Mutating a nanobody against a Pseudoxanthomonas DUF4440 protein

The target, a DUF4440 domain-containing protein or one domain of it: MDSLLAELTALETELHHPGSPCTRERLERLLHPDFHEVGRSGVRYTRQGVIDFLATRTQVPNVVACDHRIDVMGPDLALLHFRSQELGGDGAPFHVALRASVWRRTDAGWQLSYHQGTPAAL

The starting nanobody: QVQLQESGGGLVQAGGSLRLSCAASGYTGSFYWMGWYRQAPGKEREFVAAIEFSGSTEYADSVKGRFTISRDNAKNTVYLQMNSLKPEDTAVYYCAAQGYRGSDSLYWGQGTQVTVSS

Here is the predicted structure of the unmutated complex.
């Protein structure tokens, strides 16, 4: 397994799918200053809105991610691809999405610069 | 089961005011984004106003200065105060809510009728 793939997968999973409770300081370190994202519904999310929301969230959604792979596009730039799905009360998957995240390496470490989700074709 | 329920619609004379409410049930946690759309007969559903978890707001140009959106995060409830109502504000008003990335589906309410008479 590529060690960068494992590292970026762990960072992505800490932020979301399903995510973990994070301090505001941790979020500011993981999210690039230019970060923004678009969800599978087309709704835009700002860096400050995401930080404020995730820093105060007490529960994480019942979501899993799989099929992670990376395209290394430069020494400080990688594109992480994966699939996510929500799980119902009986464990049945729904709301399947294909996702891409742009990770940049800076003096602060790897930071998420952009994320986009797209509803998966069935 | 996530459900969004609007209330506060009705018939009002032009220049009047109404306050719409939308309460969510069956959702664990807080919505990142909540908002209002409206649909007049024979027209497409159009954006009215939205509010993010942080309190940041956005309004359609046609309602700026007349409508105010707010939310109560503890109750998972969003409000729309509608002042200086005009007949062209007549529509079914729909509540919408959006979770974060892992549960970023857009949920819709059933709608509440607002009718502004001249």

The site spans a target helix carrying V50, D52 and F53, strands bearing E37, V43, Y45 and R99, and loops including H16, R40 and S41. Numbering is sequential along each chain, without an antibody scheme, and residues are the nanobody's unless marked as the target's. Nothing is measured in a lab: a model predicts the structures and judges each outcome. Each candidate is made from the running best, initially the starting nanobody, and compared with it.

What does F53R+D104L+S105V do? In CDR2, F53 rests on target D52 and F53; in CDR3, D104 forms a salt bridge with target R99, and S105 hydrogen-bonds to target R40 and H95. The candidate is far less likely to bind, by the model, and has no reliable pose. Putting greasy side chains against polar partners may contribute.

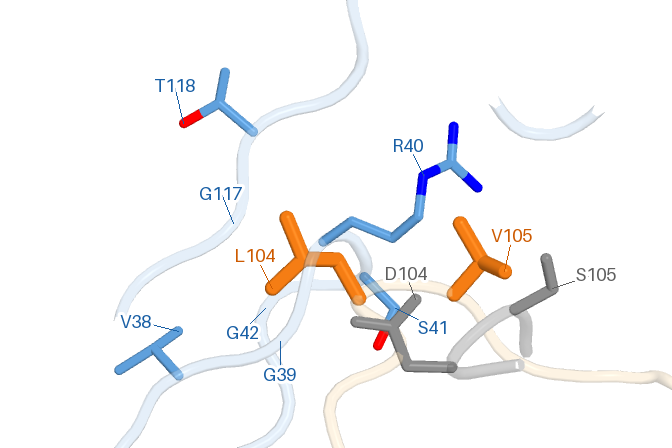
D104L and S105V, laid onto the earlier pose near target R40 and S41, with old side chains gray, new ones orange and target residues blue. The close-ups each come from a single predicted structure, whose polar contacts are dashed; the discussion ignores those that don't recur across predictions.

How does Y100Q+R101D+D104Y fare? Y100 lies against target Y45, V50, F53 and L54 and hydrogen-bonds to target E37. R101 pairs with target E12 and E37, and D104 with target R99. A weaker binder is expected. Its placement is uncertain, and the lost ring and lost charge pairs are all suspects.

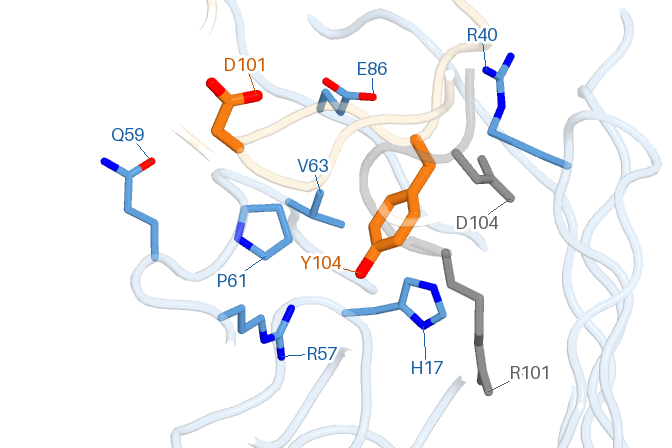
D104Y and R101D with target H17, R40, R57 and E86.

What about Y32R? This CDR1 tyrosine sits on target Y45, G49 and F53. The model rates binding less likely and settles on no pose. A flexible, charged chain probably suits this aromatic patch poorly.

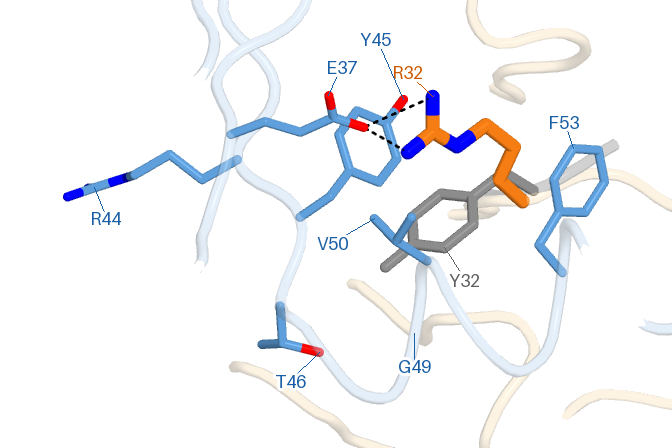
Y32R with target Y45, G49 and F53.

What comes of T28I+R101Y+D104V? T28 touches target Q59, while R101 and D104 make their salt bridges. This is expected to be a weaker binder. With no dependable pose, the cause cannot be assigned.

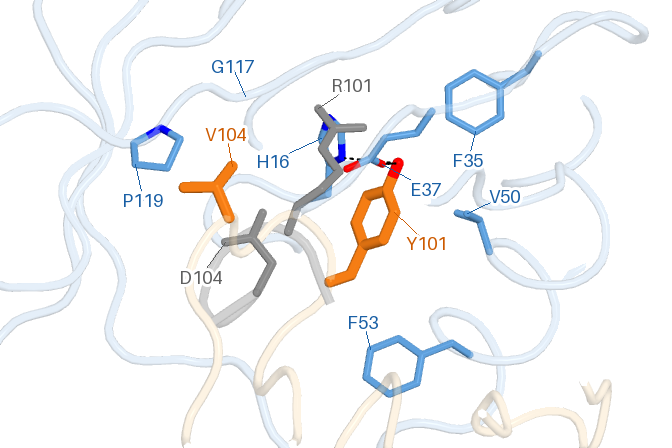
R101Y and D104V with target H16, F35 and E37.

And R101N alone? Besides its salt bridges, the arginine contacts target H16, H17 and H115, but lies near the like-charged target R99. Binding becomes far more likely, by the model, and R101N enters the running best. The asparagine hydrogen-bonds to target E37 and R99 and meets target Y45. A neutral amide plausibly serves both charged neighbors without repelling either.

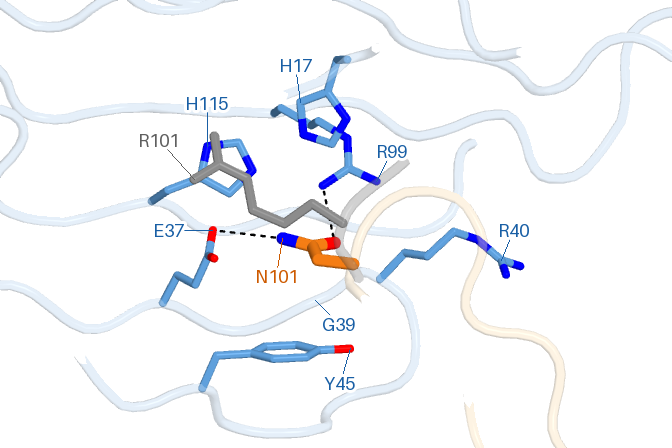
R101N with target E37, Y45 and R99.

What happens with Y32G? Y32 covers target Y45, G49 and F53 and now hydrogen-bonds to the target's V50 backbone. The prediction is a weaker binder. Glycine only grazes the patch, and although W33 and E52 gain contact with target Y45, they apparently cannot replace the ring.

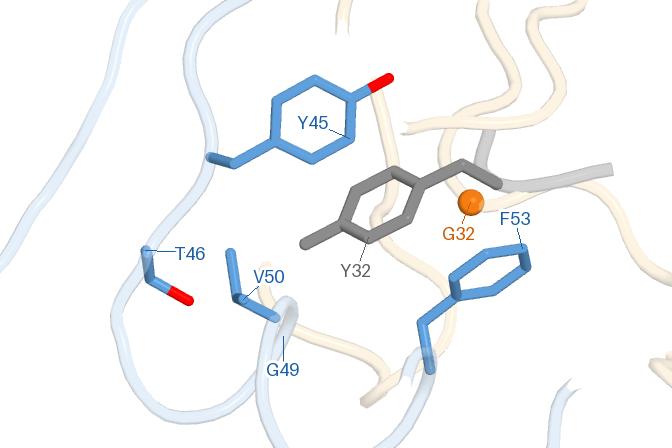
Y32G with target Y45, V50 and F53.

Where does F31Y+Y100D+S103V lead? F31 brushes target F53, Y100 spans the hydrophobic patch and target E37, and S103 touches target E86. By the model, the candidate is much less likely to bind. Y31 stays peripheral, V103 adds target P61, and D100 pairs with target R57 while leaving target E37, Y45, V50 and L54. That abandoned packing is a likely cost.

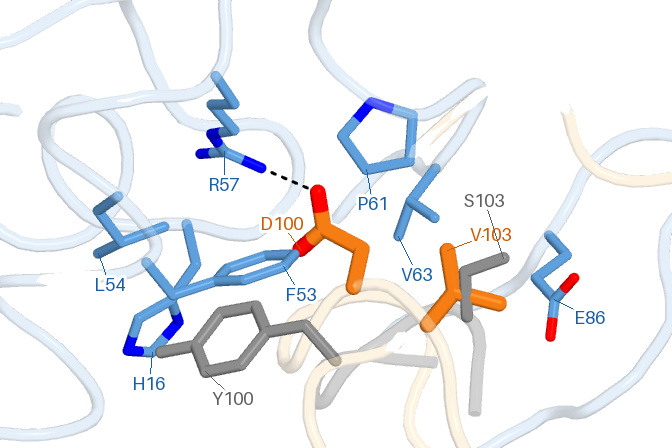
Y100D and S103V with target F53, R57, P61 and E86.

How about F53Y+G102E+D104Q? F53 leans on target D52 and F53, G102 skims target E86 and R99, and D104 now bonds to target R40 and S41. Expected binding weakens. Y53 gains a hydrogen bond to target T56, but E102 finds no steady partner and Q104 gives up the salt bridge, perhaps outweighing it.

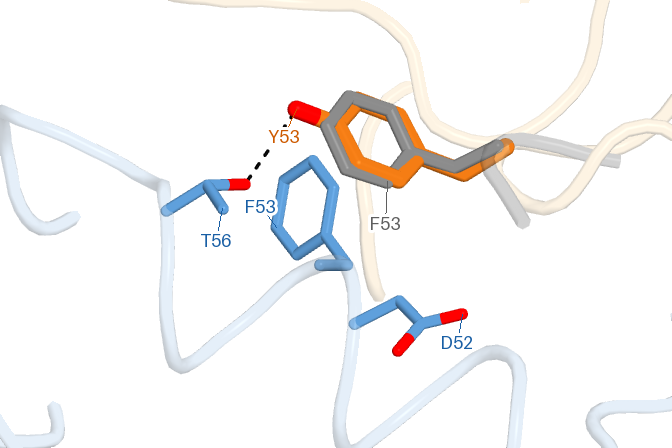
F53Y with target D52, F53 and T56.

Does E52T matter? In CDR2, E52 hydrogen-bonds to target T46. The candidate is about as likely to bind, by the model, and is not kept. Threonine makes no lasting contact and its neighbors shift, suggesting the bond is dispensable.

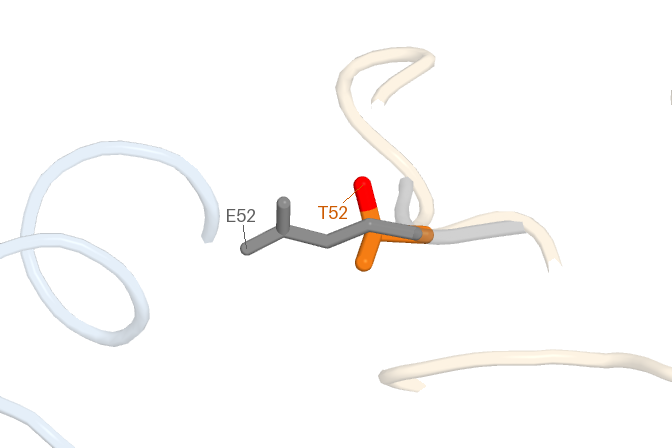
E52T, with the old binder laid onto the new pose and no target residue close enough to draw.

What does F31Y do by itself? F31 only brushes target F53. Predicted binding is essentially unchanged, so the running best stays. Tyrosine sits just as loosely, which points to the other mutations in F31Y+Y100D+S103V as the cause of that loss.

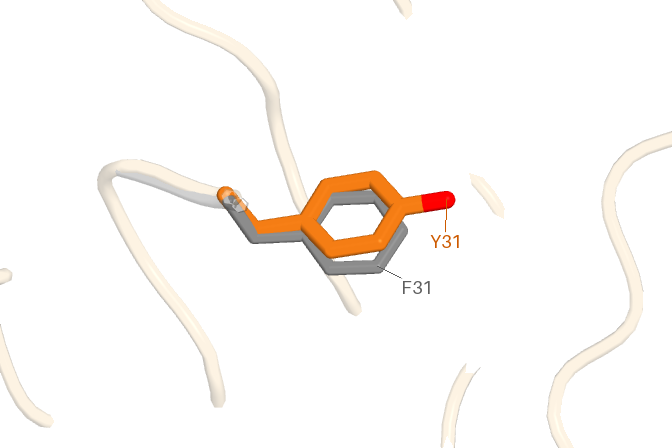
F31Y, with no target residue close enough to draw.

What follows from Y100F? Y100 packs across the hydrophobic patch and hydrogen-bonds to target E37. A much weaker binder is expected, with no trustworthy pose. Only the hydroxyl is removed, so its bond to the carboxylate probably helps anchor the loop.

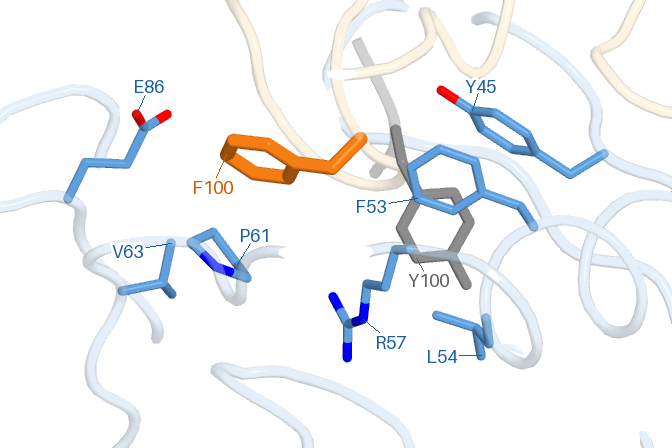
Y100F with target Y45, F53 and L54.

How does F53Y do alone? F53 lies against target D52 and F53. Binding is less likely, by the model. The tyrosine moves from target D52 toward target T56 and R57 without a hydrogen bond, and W33 loses target V43 and R44. That shift may explain the decline.

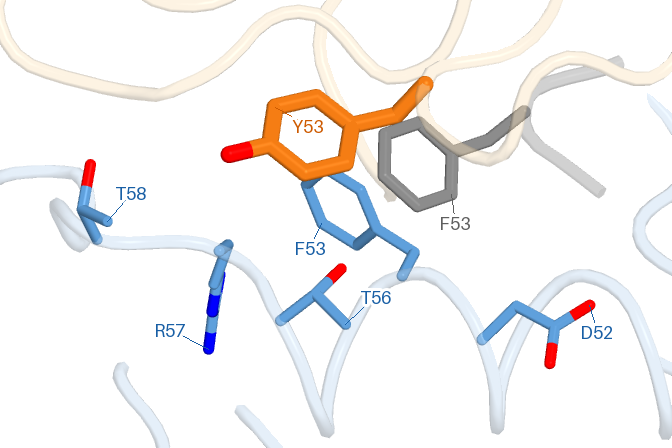
F53Y with target D52, F53, T56 and R57.

What is the effect of G99Y? In CDR3, G99 has only faint contact with target Y45. The candidate is expected to bind more weakly. The ring reaches target F53, but W33 loses its bond to the target's R44 backbone. The loop may need glycine's small size or flexibility.

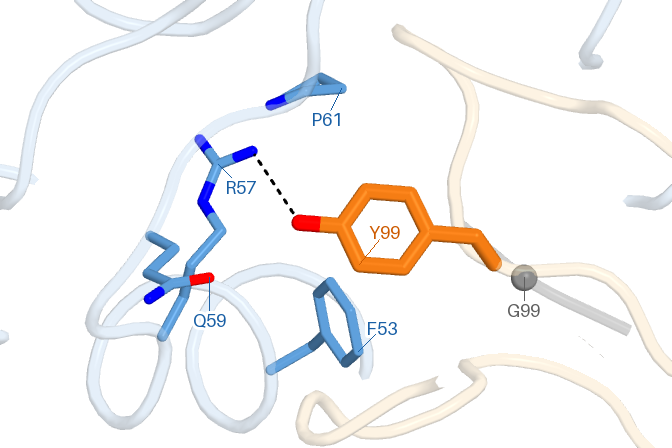
G99Y with target F53, R57, Q59 and P61.

And G99Q, at the same glycine beside target Y45? The model finds binding far less likely. Residue 99 now hydrogen-bonds through its backbone to target Y45, and W33 again loses its bond. The contacts do not explain so large a drop, though a need for glycine would fit.

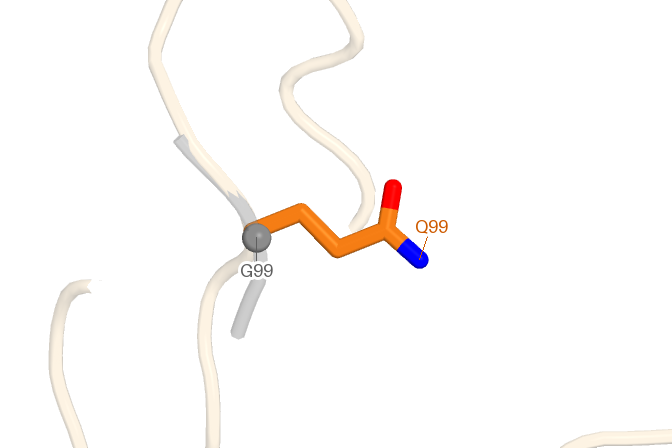
G99Q, with no target residue close enough to draw.

What does Y32F+F53K+S54Y bring? Y32 packs and hydrogen-bonds at the target helix, F53 touches target D52 and F53, and S54 touches target D52. It is expected to be a far weaker binder, and the model cannot place it firmly. A lost hydroxyl, a lost ring or added bulk could each be responsible.

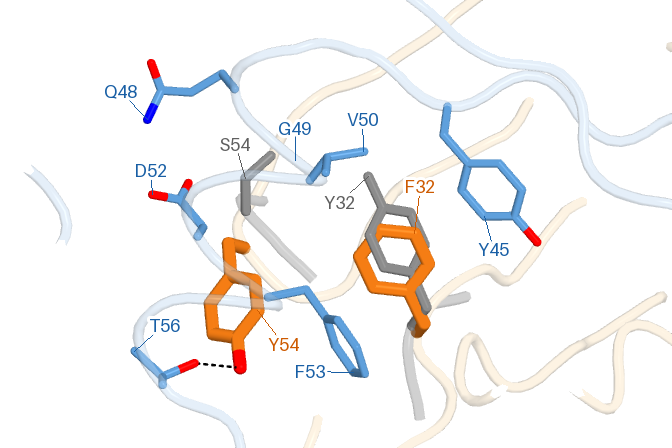
Y32F and S54Y with target Y45, D52 and F53.

What happens with Q98D? Q98, in CDR3, hydrogen-bonds to target S41 and rests on target V43. A stronger binder is expected, and Q98D joins the running best. Aspartate keeps those contacts and adds packing and a hydrogen bond with target Y45. A short carboxylate seems well suited to accepting bonds from both hydroxyls.

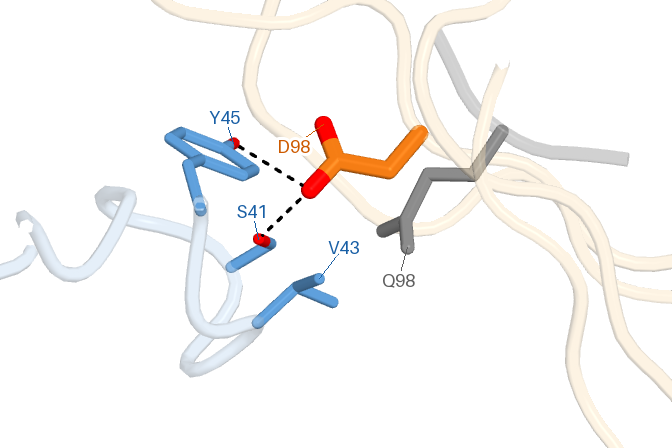
Q98D with target S41, V43 and Y45.

How does D98N+S105A+L106H compare? D98 links target S41 and Y45, S105 leans on target H95, and L106 skims target S41 and V43. Binding is much less likely, by the model. N98 loses target Y45, A105 loosens from target H95, and H106 meets target S41. This fits a preference for aspartate at 98 without isolating it.

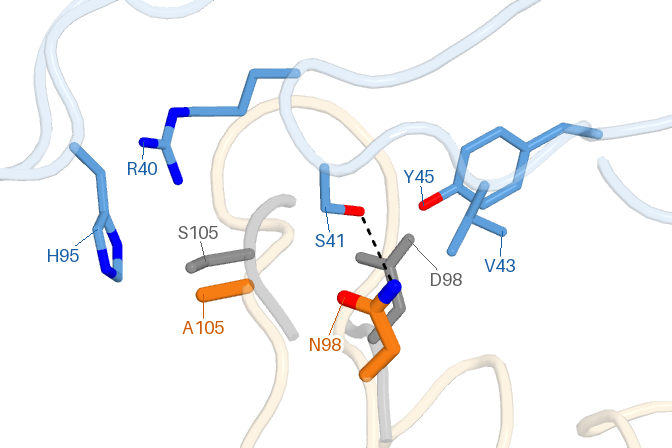
D98N and S105A with target S41, Y45 and H95.

What about S103G? S103 now just grazes target P61 and E86. The prediction is a much weaker binder. Glycine's contact is similarly light, while Y32 loses a bond to the target's T46 backbone and F53 leaves target D52. Local contacts explain little; perhaps the loop becomes too flexible.

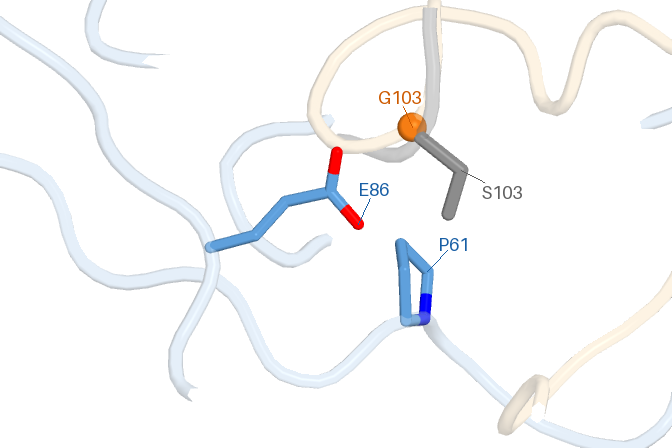
S103G with target P61 and E86.

What results from W33Y+E52D+F53Y? W33 sits on target V43, E52 skims target R44, T46 and G49, and F53 lies on target D52, F53 and T56. The candidate is more likely to bind, by the model, and becomes the running best. Y33 keeps target V43, D52 stays peripheral, Y53 hydrogen-bonds to target T56, and S54 bonds to target D52 and the target's Q48 backbone. Since F53Y alone scored lower earlier, the gain may depend on its companions or on Q98D.

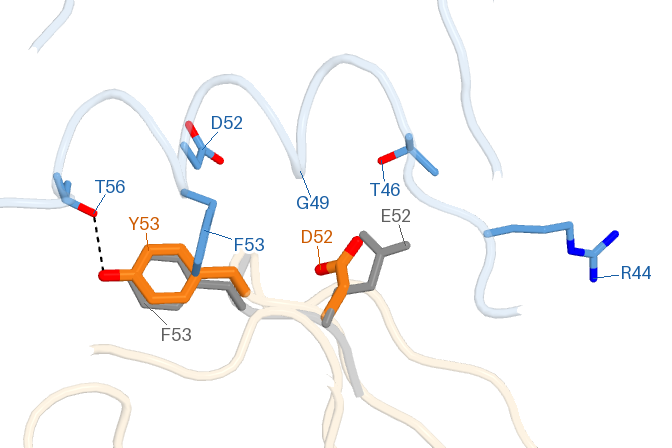
F53Y and E52D with target T46, D52, F53 and T56.

The overall best carries W33Y+E52D+F53Y+Q98D+R101N and is far more likely to bind than the start, by the model, with a confidently predicted interface: QVQLQESGGGLVQAGGSLRLSCAASGYTGSFYYMGWYRQAPGKEREFVAAIDYSGSTEYADSVKGRFTISRDNAKNTVYLQMNSLKPEDTAVYYCAADGYNGSDSLYWGQGTQVTVSS

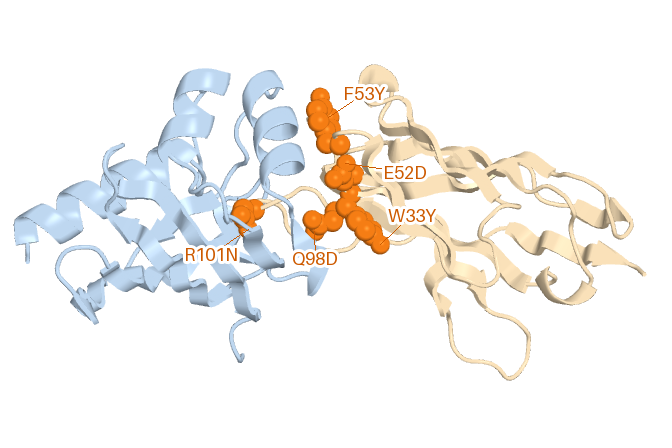
The final complex, with the target pale blue, the binder pale orange and side chains that differ from the start as orange spheres.

So what does this target want? The predictions favor tyrosines at 32 and 100 against the patch around target Y45, V50 and F53, with the hydroxyl of Y100 reaching target E37. They favor short polar side chains nearby: asparagine at 101 between target E37 and R99, and aspartate at 98 between target S41 and Y45. Aspartate at 104 suits target R40 and R99, though it is only ever changed in company. Aromatic rings at 33 and 53 cover target V43 and the helix, with tyrosine at 53 favored only in combination. Positions 31 and 52 tolerate the modest changes tried. The predictions disfavor replacing either anchoring tyrosine, placing arginine at 101 beside target R99, enlarging G99 or trimming S103 to glycine.